Side-chain replacements in a minibinder against a bacterial MaoC family dehydratase

The starting design is a 76-residue minibinder in which a set of strands leads through a long loop into a helix. When modelled with its target, a bacterial MaoC family dehydratase, it settles into no well-defined position.

Target sequence: MTRFLNQIAVGDSDEFRKTLTETDVVLFAGLSGDNNPMHIDEEFASQTPFAGRIAHGMLTASLISTVIGTKLPGPGCIYMGQNLRFVKPVRIGDTVTARVTVLEVLLDKQRVKLLTECWVKGEVVLTGDALVWVPDQK

Starting design: NEQVVIFRDARDPSRRVRVRFRPKDGLPEVTIEFLSDDFEDPDDDGEAPFFTHVDMLLALIQAIAAFNAWVDRVFN

Here is the predicted structure of the unmutated complex.
């Protein structure tokens, strides 16, 4: 549901949870063109320090945009920027929780700054922040 | 060892996505900025560009090859 600027407060949070599947990784590789064997070739990936395939970091990050665009603030908000720091690998079969928490509300500029995180099994795997434009209710 | 890549919307070349890669505290940091001719500075109060969460996904997809090459160069 769309939240207007006056319906958003510091500390508000929302999340989206998804188990990443092999199909997701294969589709993302096809859509993006990123066929790095680290993501798609288990024999290759098993010989690296990761000891198996890992999901594209950018695939994991895309779940943050699901929260922002469909939940908090939801439809009608506009992305202005996103900073991402990749902390730990995510694997096929991991359940990722993308979580968004309101850090600041800039009323005079219709901007909201959001803490954006992805978690797997209670550990942060991706962290960052987003700046979004949010419509004002009239 | 910062790298900057710019992607332009084919239907509206005034719409751009700037992706910046840099190391910070030993980890890869990615900054994505949605820009237009009317909004070139994220700190500016200009009109907000029309960028959705789908645009964010597309920016991530287009940035992947540059990101992988940069990570390999900087962190290997």
């Amino acid at each position: 549901m769309t939240r207007f600027l006056n319906q958003i407060a510091v500390g508000d949070s929302d999340e989206f949870r998804k188990t990443l599947t092999e199909t997701d990784v294969v589709l993302f590789a096809g859509l993006s063109g990123d066929n790095n064997p680290m993501h798609i070739d288990e024999e290759f990936a098993s010989q690296t320090p990761f000891a198996g395939r890992i999901a594209h970091g950018m695939l994991t990050a895309s779940l943050i945009s699901t929260v922002i665009g469909t939940k908090l603030p939801g439809p009608g908000c506009i992305y202005m920027g996103q900073n991402l720091r990749f902390v730990k690998p995510v694997r096929i079969g991991d359940t990722v929780t993308a979580r968004v928490t309101v850090l600041e509300v800039l009323l005079d500029k219709q901007r909201v700054k959001l803490l954006t995180e992805c978690w797997v099994k209670g550990e942060v795997v991706l962290t960052g922040d987003a700046l979004v434009w949010v419509p004002d209710q009239k | 060892n910062e790298q900057v890549v710019i992607f332009r919307d084919a239907r509206d070349p005034s719409r751009r996505v700037r992706v910046r890669f840099r190391p910070k505290d030993g980890l890869p940091e990615v900054t994505i900025e949605f820009l237009s001719d009317d909004f070139e500075d994220p700190d500016d109060d200009g009109e907000a560009p029309f960028f959705t969460h789908v645009d964010m996904l597309l920016a991530l997809i287009q940035a992947i090859a540059a990101f992988n090459a940069w990570v390999d160069r900087v962190f290997n």

Everything said here about structures and binding comes from computed predictions, not from measurement. Each design makes one replacement in the binder and is compared with the current lead, which at first is the starting design.

1. Aspartate 43, in the binder's long loop, is changed to tyrosine. With the starting pose uncertain, the aspartate has no assignable partner. Predicted affinity decreases, and the replacement is dropped. The variant cannot be placed reliably either, so contacts offer no explanation.

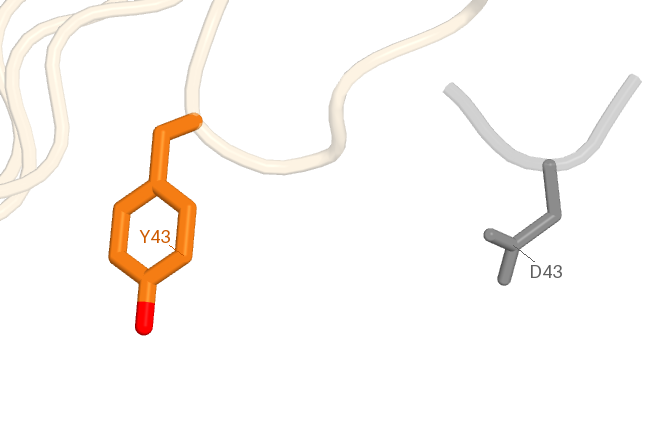
Aspartate 43 (gray) to tyrosine (orange), with the old binder laid onto the new pose; target residues, blue in close-ups, are too distant to be drawn here. The close-ups each come from a single predicted structure, whose polar contacts are dashed; the description keeps to bonds found in a majority of the models.

2. Threonine 52, at the end of the same loop and also without a known partner, is changed to lysine. This design is expected to be a weaker binder, so threonine stays. The side chain becomes longer and positively charged, but the pose remains unresolved and the cause is unclear.

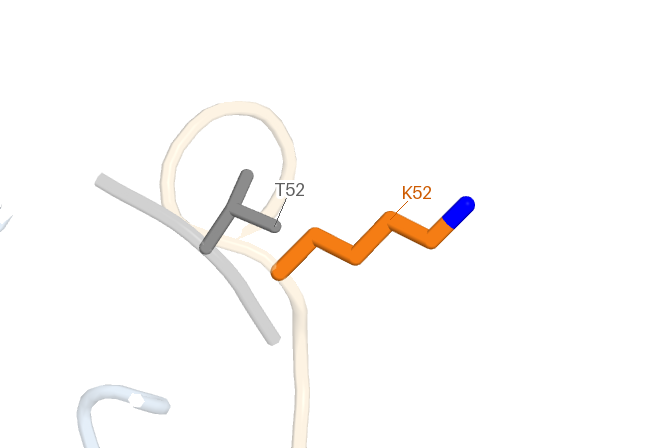
Threonine 52 to lysine, with no target residue near enough to draw.

3. In the binder's helix, leucine 60 is changed to serine; what the leucine touches is undetermined. Predicted binding is reduced, and leucine is retained. No dependable pose emerges, although losing a hydrophobic side chain that favors helices is a plausible cost.

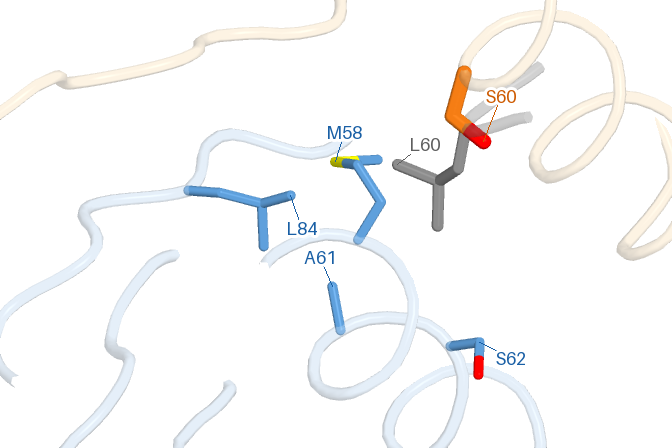
Leucine 60 to serine, with target Met58, Ala61, Ser62 and Leu84.

4. Phenylalanine 51, a loop residue whose contacts are likewise undefined, is changed to histidine. Predicted affinity decreases, leaving the starting design as the current lead. The new ring is smaller and more polar, but without a settled pose the loss cannot be traced to an interaction.

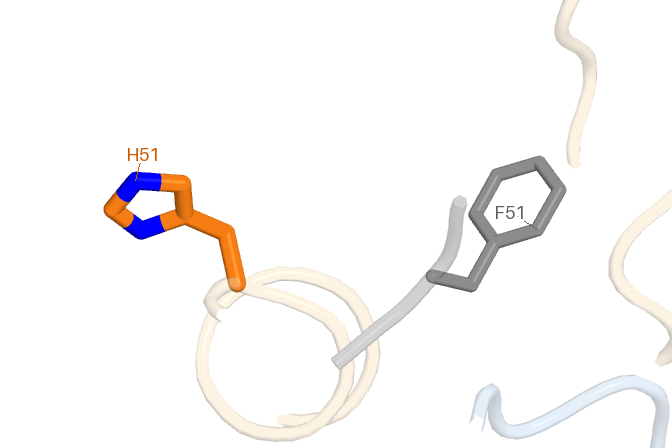
Phenylalanine 51 to histidine, with the old binder laid onto the new pose and no target residue in drawing range.

5. Asparagine 68, in the helix and without an assignable contact, is changed to aspartate. Predicted affinity increases greatly, and this design becomes the current lead. The binder now takes a well-defined pose in which Asp68 hydrogen-bonds to target His39. A carboxylate is a good acceptor for a histidine donor and may help anchor the helix. It also lies near the like charge of target Asp34, a cost that is apparently outweighed.

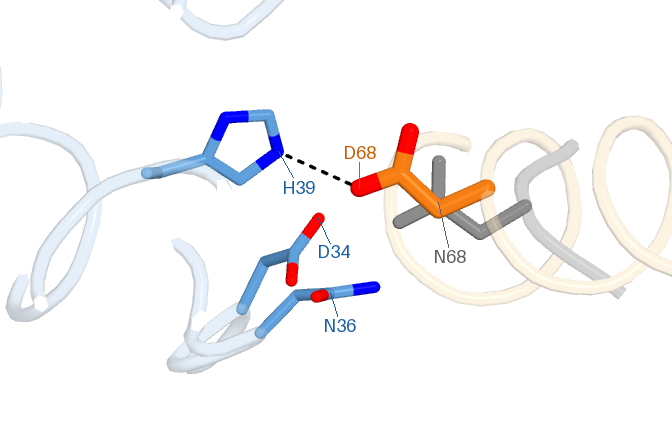
Asparagine 68 to aspartate, with target Asp34, Asn36 and His39.

6. Phenylalanine 50, a loop residue resting against target Ile78, is changed to tyrosine. Predicted binding is essentially unchanged, and the replacement is not kept. Tyrosine rests on the same isoleucine, which suggests that its hydroxyl neither adds nor disturbs much.

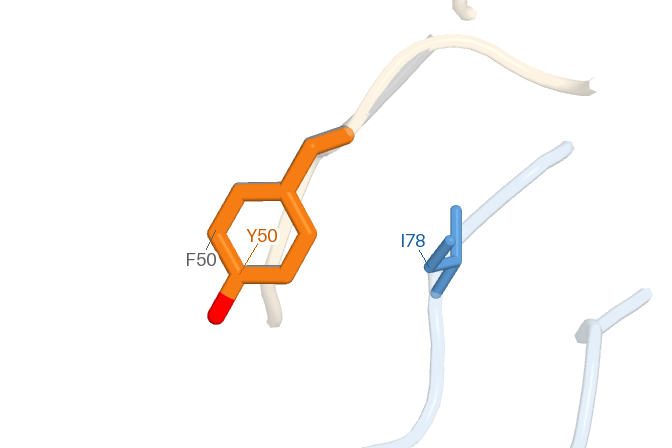
Phenylalanine 50 to tyrosine, beside target Ile78.

7. Aspartate 43 is changed to isoleucine. In the current lead, this loop residue only grazes target Lys109, Arg111 and Leu131. The design is expected to be a much weaker binder and is set aside. Isoleucine merely brushes target Arg111, and its neighbors lose their hold: binder Phe39 leaves target Met80, binder Asp45 loses its salt bridge to target Lys109, and binder Gly46 loses its backbone hydrogen bond to target Arg111. Since tyrosine is also unfavorable here, the small, acidic aspartate probably supports a loop shape suited to this basic patch.

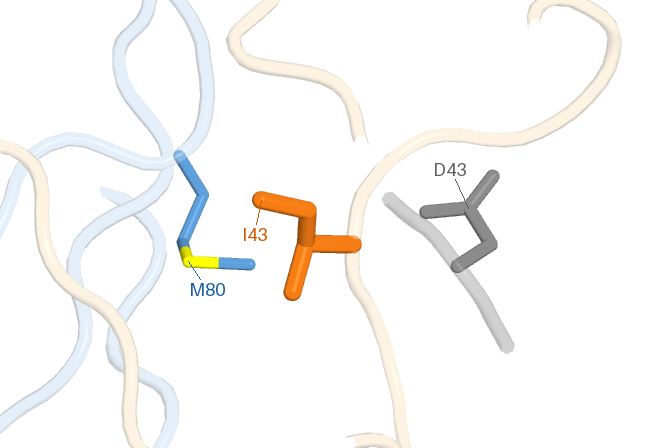
Aspartate 43 to isoleucine, with target Met80 and the old binder laid onto the new pose.

8. Isoleucine 32, in the binder's third strand, is changed to proline. Its backbone is hydrogen-bonded to that of target Gln82. Predicted affinity decreases sharply, so isoleucine stays. The variant no longer has a reliable position on the target. Proline lacks an amide hydrogen and restricts the backbone, so it likely disrupts the pairing between binder and target strands.

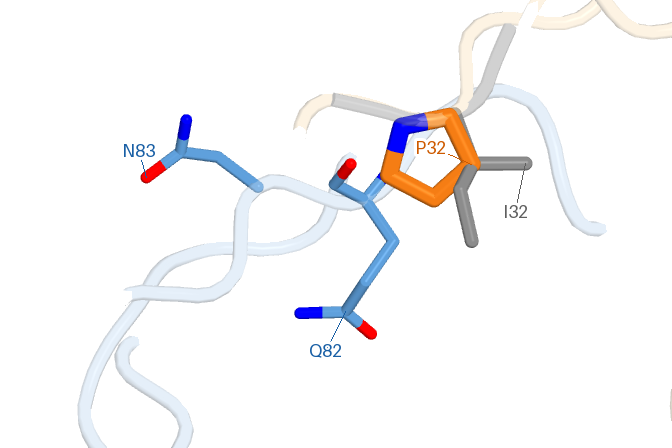
Isoleucine 32 to proline, with the variant laid onto the earlier design's pose beside target Gln82 and Asn83.

9. Alanine 48, in the long loop and in contact with target Met80, is changed to proline. Predicted binding is improved, and the current lead now carries Pro48 with Asp68. The proline ring lies against target Ile78 and Trp133 as well as Met80. Nearby, binder Glu47 meets target Trp133, and binder Asp43 gains a backbone hydrogen bond to target Lys109. Binder Glu29 also takes over from Leu27 against target Arg85. Proline probably covers this hydrophobic patch more fully while stiffening the loop.

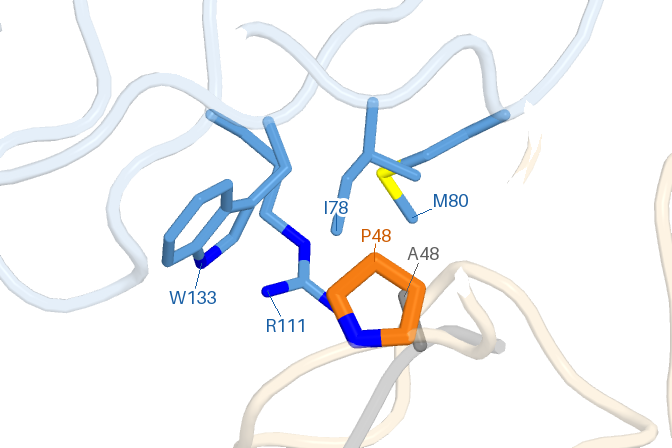
Alanine 48 to proline, with target Ile78, Met80, Arg111 and Trp133.

10. Phenylalanine 51, whose backbone hydrogen-bonds to that of target Tyr79, is changed to tyrosine. Predicted affinity stays about level, and the current lead stands. The backbone bond persists. Binder Leu27 replaces Glu29 against target Arg85, while binder Pro42 and Asp43 lose backbone hydrogen bonds to target Arg111 and Lys109, respectively. These shifts appear to cost little overall, and tyrosine preserves the original six-membered ring.

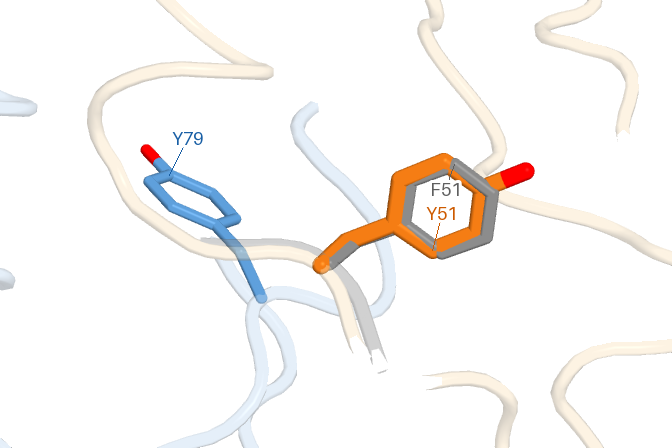
Phenylalanine 51 to tyrosine, beside target Tyr79.

11. Methionine 56, which extends from the helix to target Ser65, Tyr79 and Gln82, is changed to asparagine. Predicted binding is reduced, and methionine is retained. Asparagine hydrogen-bonds to target Ser65 and Tyr79 and still lies against Tyr79, but no longer against Gln82. Elsewhere, binder Phe34 meets target Gly81, and binder Leu27 again replaces Glu29 at target Arg85. The new polar bonds seemingly fail to repay the loss of nonpolar bulk.

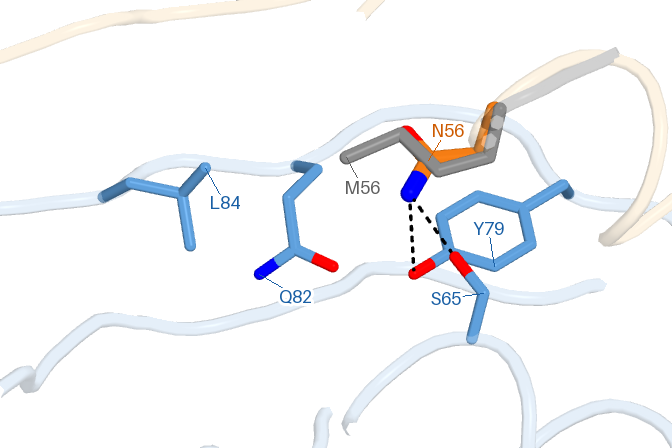
Methionine 56 to asparagine, with target Ser65, Tyr79, Gln82 and Leu84.

12. Phenylalanine 51, the loop residue paired through its backbone with target Tyr79, is changed to methionine. A much weaker binder is expected, and the replacement is dropped. The pairing survives, but binder Pro42 loses its backbone hydrogen bond to target Arg111, and binder Asp68 loses its bond to target His39. With tyrosine tolerated and histidine unfavorable, a six-membered aromatic ring may be needed to hold loop and helix in register. The residue's own target contact does not explain the difference.

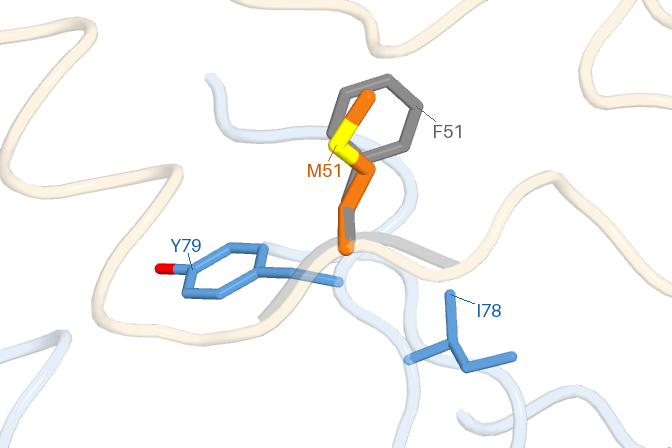
Phenylalanine 51 to methionine, with target Ile78 and Tyr79.

13. Isoleucine 64 of the binder's helix, which sits against target Phe28, Asp34, His56 and Met58, is changed to serine. Predicted affinity increases, and Ser64 joins Pro48 and Asp68 in the current lead. Serine gives up target His56, keeps the other neighbors and hydrogen-bonds to target Asp34. A small hydroxyl donor plausibly suits that carboxylate better than a hydrocarbon does. Farther off, binder His53 reaches target Thr70, and binder Asp45 settles against target Lys109 and gains a backbone hydrogen bond to target Arg111, while those made by binder Pro42 and Asp43 lapse.

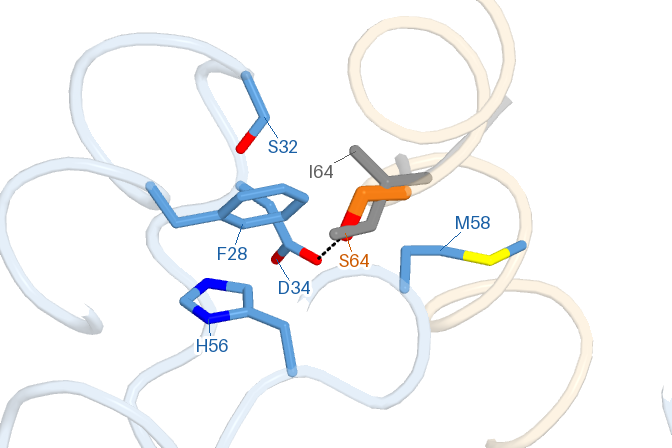
Isoleucine 64 to serine, with target Phe28, Ser32, Asp34, His56 and Met58.

14. Phenylalanine 21, in the second strand and only just within reach of target Met58, is changed to tyrosine. There is no appreciable change in predicted binding, so phenylalanine stays. Tyrosine makes the same glancing contact, probably too slight for the hydroxyl to matter.

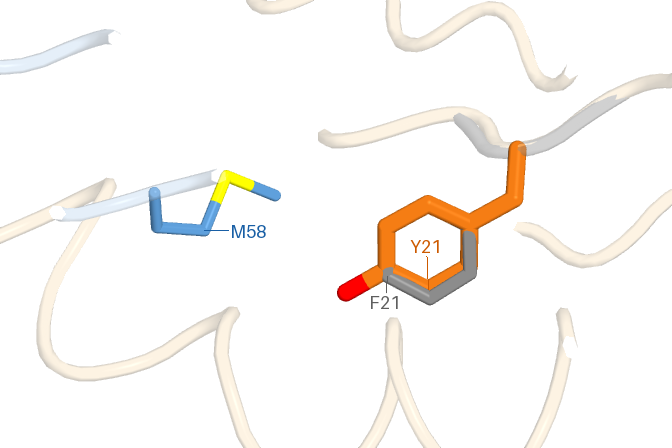
Phenylalanine 21 to tyrosine, near target Met58.

15. Valine 30, in the third strand, is changed to alanine. The valine touches target Met58 and Phe86, and its backbone pairs with target Leu84. Predicted affinity is about the same, and the current lead is kept. Alanine loses the packing but preserves the backbone hydrogen bond, which appears to be the more important interaction here.

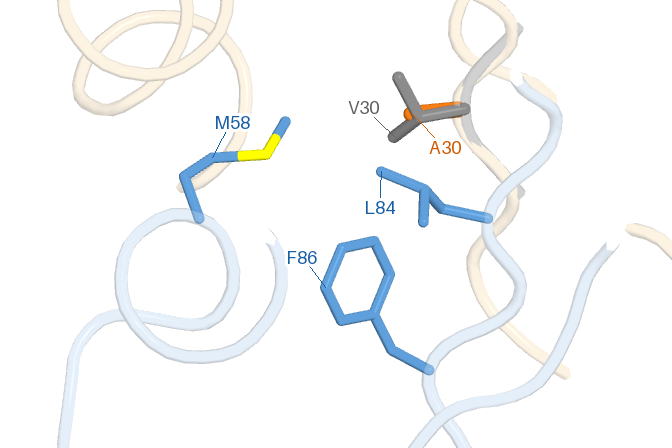
Valine 30 to alanine, with target Met58, Leu84 and Phe86.

16. Arginine 11, a loop residue with no persistent target contact, is changed to serine. The design is expected to bind about as well as the current lead and is not carried forward. Serine finds no steady partner either, consistent with a position outside the interface.

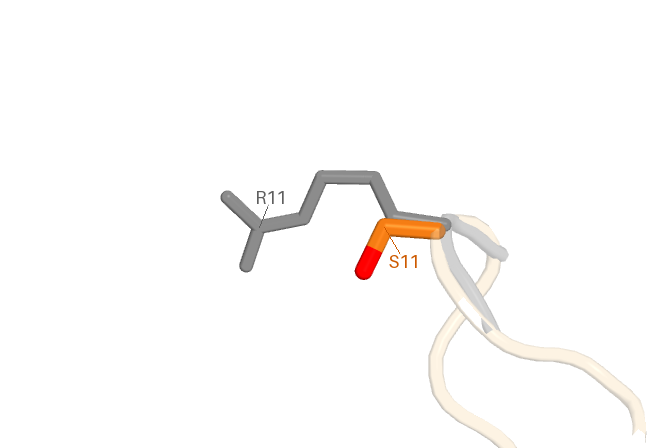
Arginine 11 to serine, with no target residue close enough to show.

17. Proline 28, in the third strand and paired through its backbone with target Phe86, is changed to valine. Predicted binding is effectively unchanged, and proline remains. Valine keeps the pairing. Binder Asp68 comes to rest against target Asp34 and binder Asp72 hydrogen-bonds to target Asn36, while binder Asp25 loses its salt bridge to target Arg85. These gains and losses may cancel.

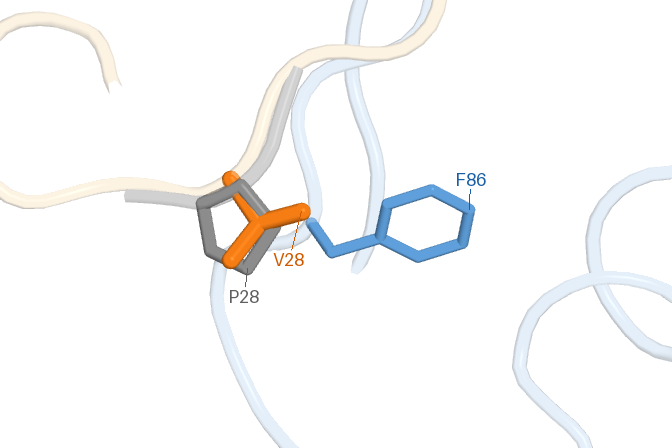
Proline 28 to valine, beside target Phe86.

18. Phenylalanine 50, the loop residue lying on target Ile78, is changed to aspartate. Predicted affinity holds roughly steady, and the replacement is not adopted. Aspartate scarcely reaches that isoleucine, and binder His53 loses contact with target Thr70. As both tyrosine and aspartate are tolerated, packing by this side chain seems to contribute little.

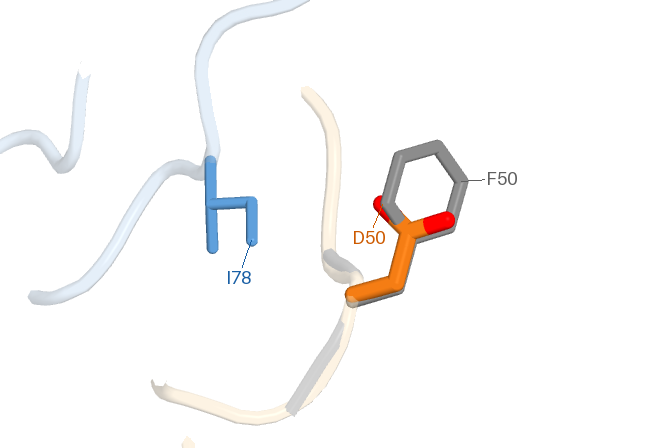
Phenylalanine 50 to aspartate, near target Ile78.

19. Methionine 56, in the helix and against target Ser65, Tyr79 and Gln82, is changed to phenylalanine. Predicted binding is comparable to that of the current lead, which stays in place. The ring keeps those neighbors and adds target Ile64 and Leu84. Binder Phe34 and Leu57 gain contact with target Gly81 and Ser62, respectively, while binder His53 leaves target Thr70. Taken with the asparagine result, this suggests that the site prefers a large nonpolar side chain and that methionine already suffices.

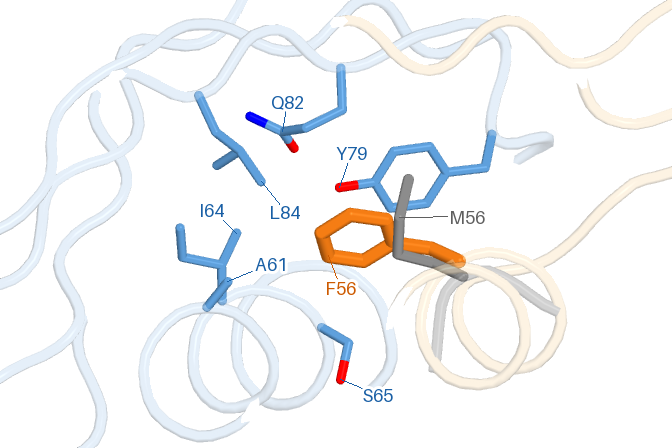
Methionine 56 to phenylalanine, with target Ala61, Ile64, Ser65, Tyr79, Gln82 and Leu84.

The best of the series is design 13, which combines alanine 48 to proline, isoleucine 64 to serine and asparagine 68 to aspartate. Its interface is modelled with confidence, and it is expected to be a much stronger binder than the starting design.

Final design: NEQVVIFRDARDPSRRVRVRFRPKDGLPEVTIEFLSDDFEDPDDDGEPPFFTHVDMLLALIQASAAFDAWVDRVFN

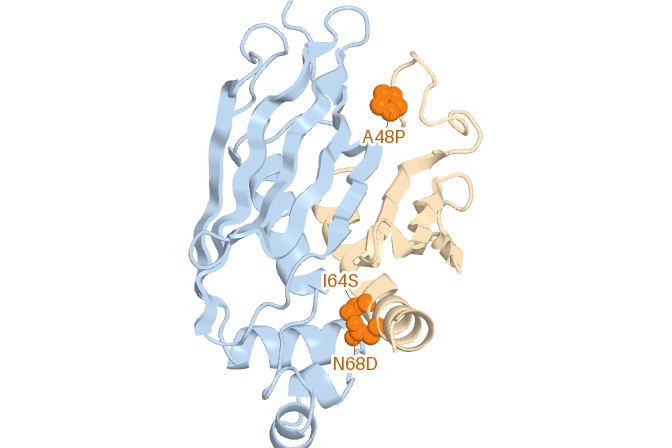
The final complex, with the target in pale blue, the binder in pale orange and the side chains that differ from the start as orange spheres.

Against this target, the predictions favor a binder that pairs its backbone with the strand running from target Tyr79 to Phe86. Binder Pro28, Val30, Ile32 and Phe34 bond to target Phe86, Leu84, Gln82 and Met80, respectively, and binder Phe51 continues the pairing at target Tyr79. Valine at binder position 28 and alanine at 30 leave it intact, whereas proline at 32 is to be avoided. Position 51 favors phenylalanine or tyrosine over histidine or methionine.

Along the helix, the predictions favor nonpolar side chains followed by polar ones. Binder position 56 suits methionine or phenylalanine against target Tyr79, and position 60 suits leucine against target Met58, Ala61 and Ser62; the small polar residues tried at these positions lower predicted affinity. Binder Ile61 covers target Phe28 and Leu31 in the model, though no replacement tests it. Farther along, the preferred residues are serine at 64, bonded to target Asp34, and aspartate at 68, bonded to target His39, with the latter giving the largest predicted gain.

In the long loop, the predictions favor proline at binder position 48 against target Ile78, Met80 and Trp133, together with an acidic stretch facing target Lys109 and Arg111. Binder Asp43 is best kept, and bulky hydrophobic residues avoided there, even though it makes little direct contact. Binder positions 11, 21 and 50 accept the replacements tried with little change in predicted binding.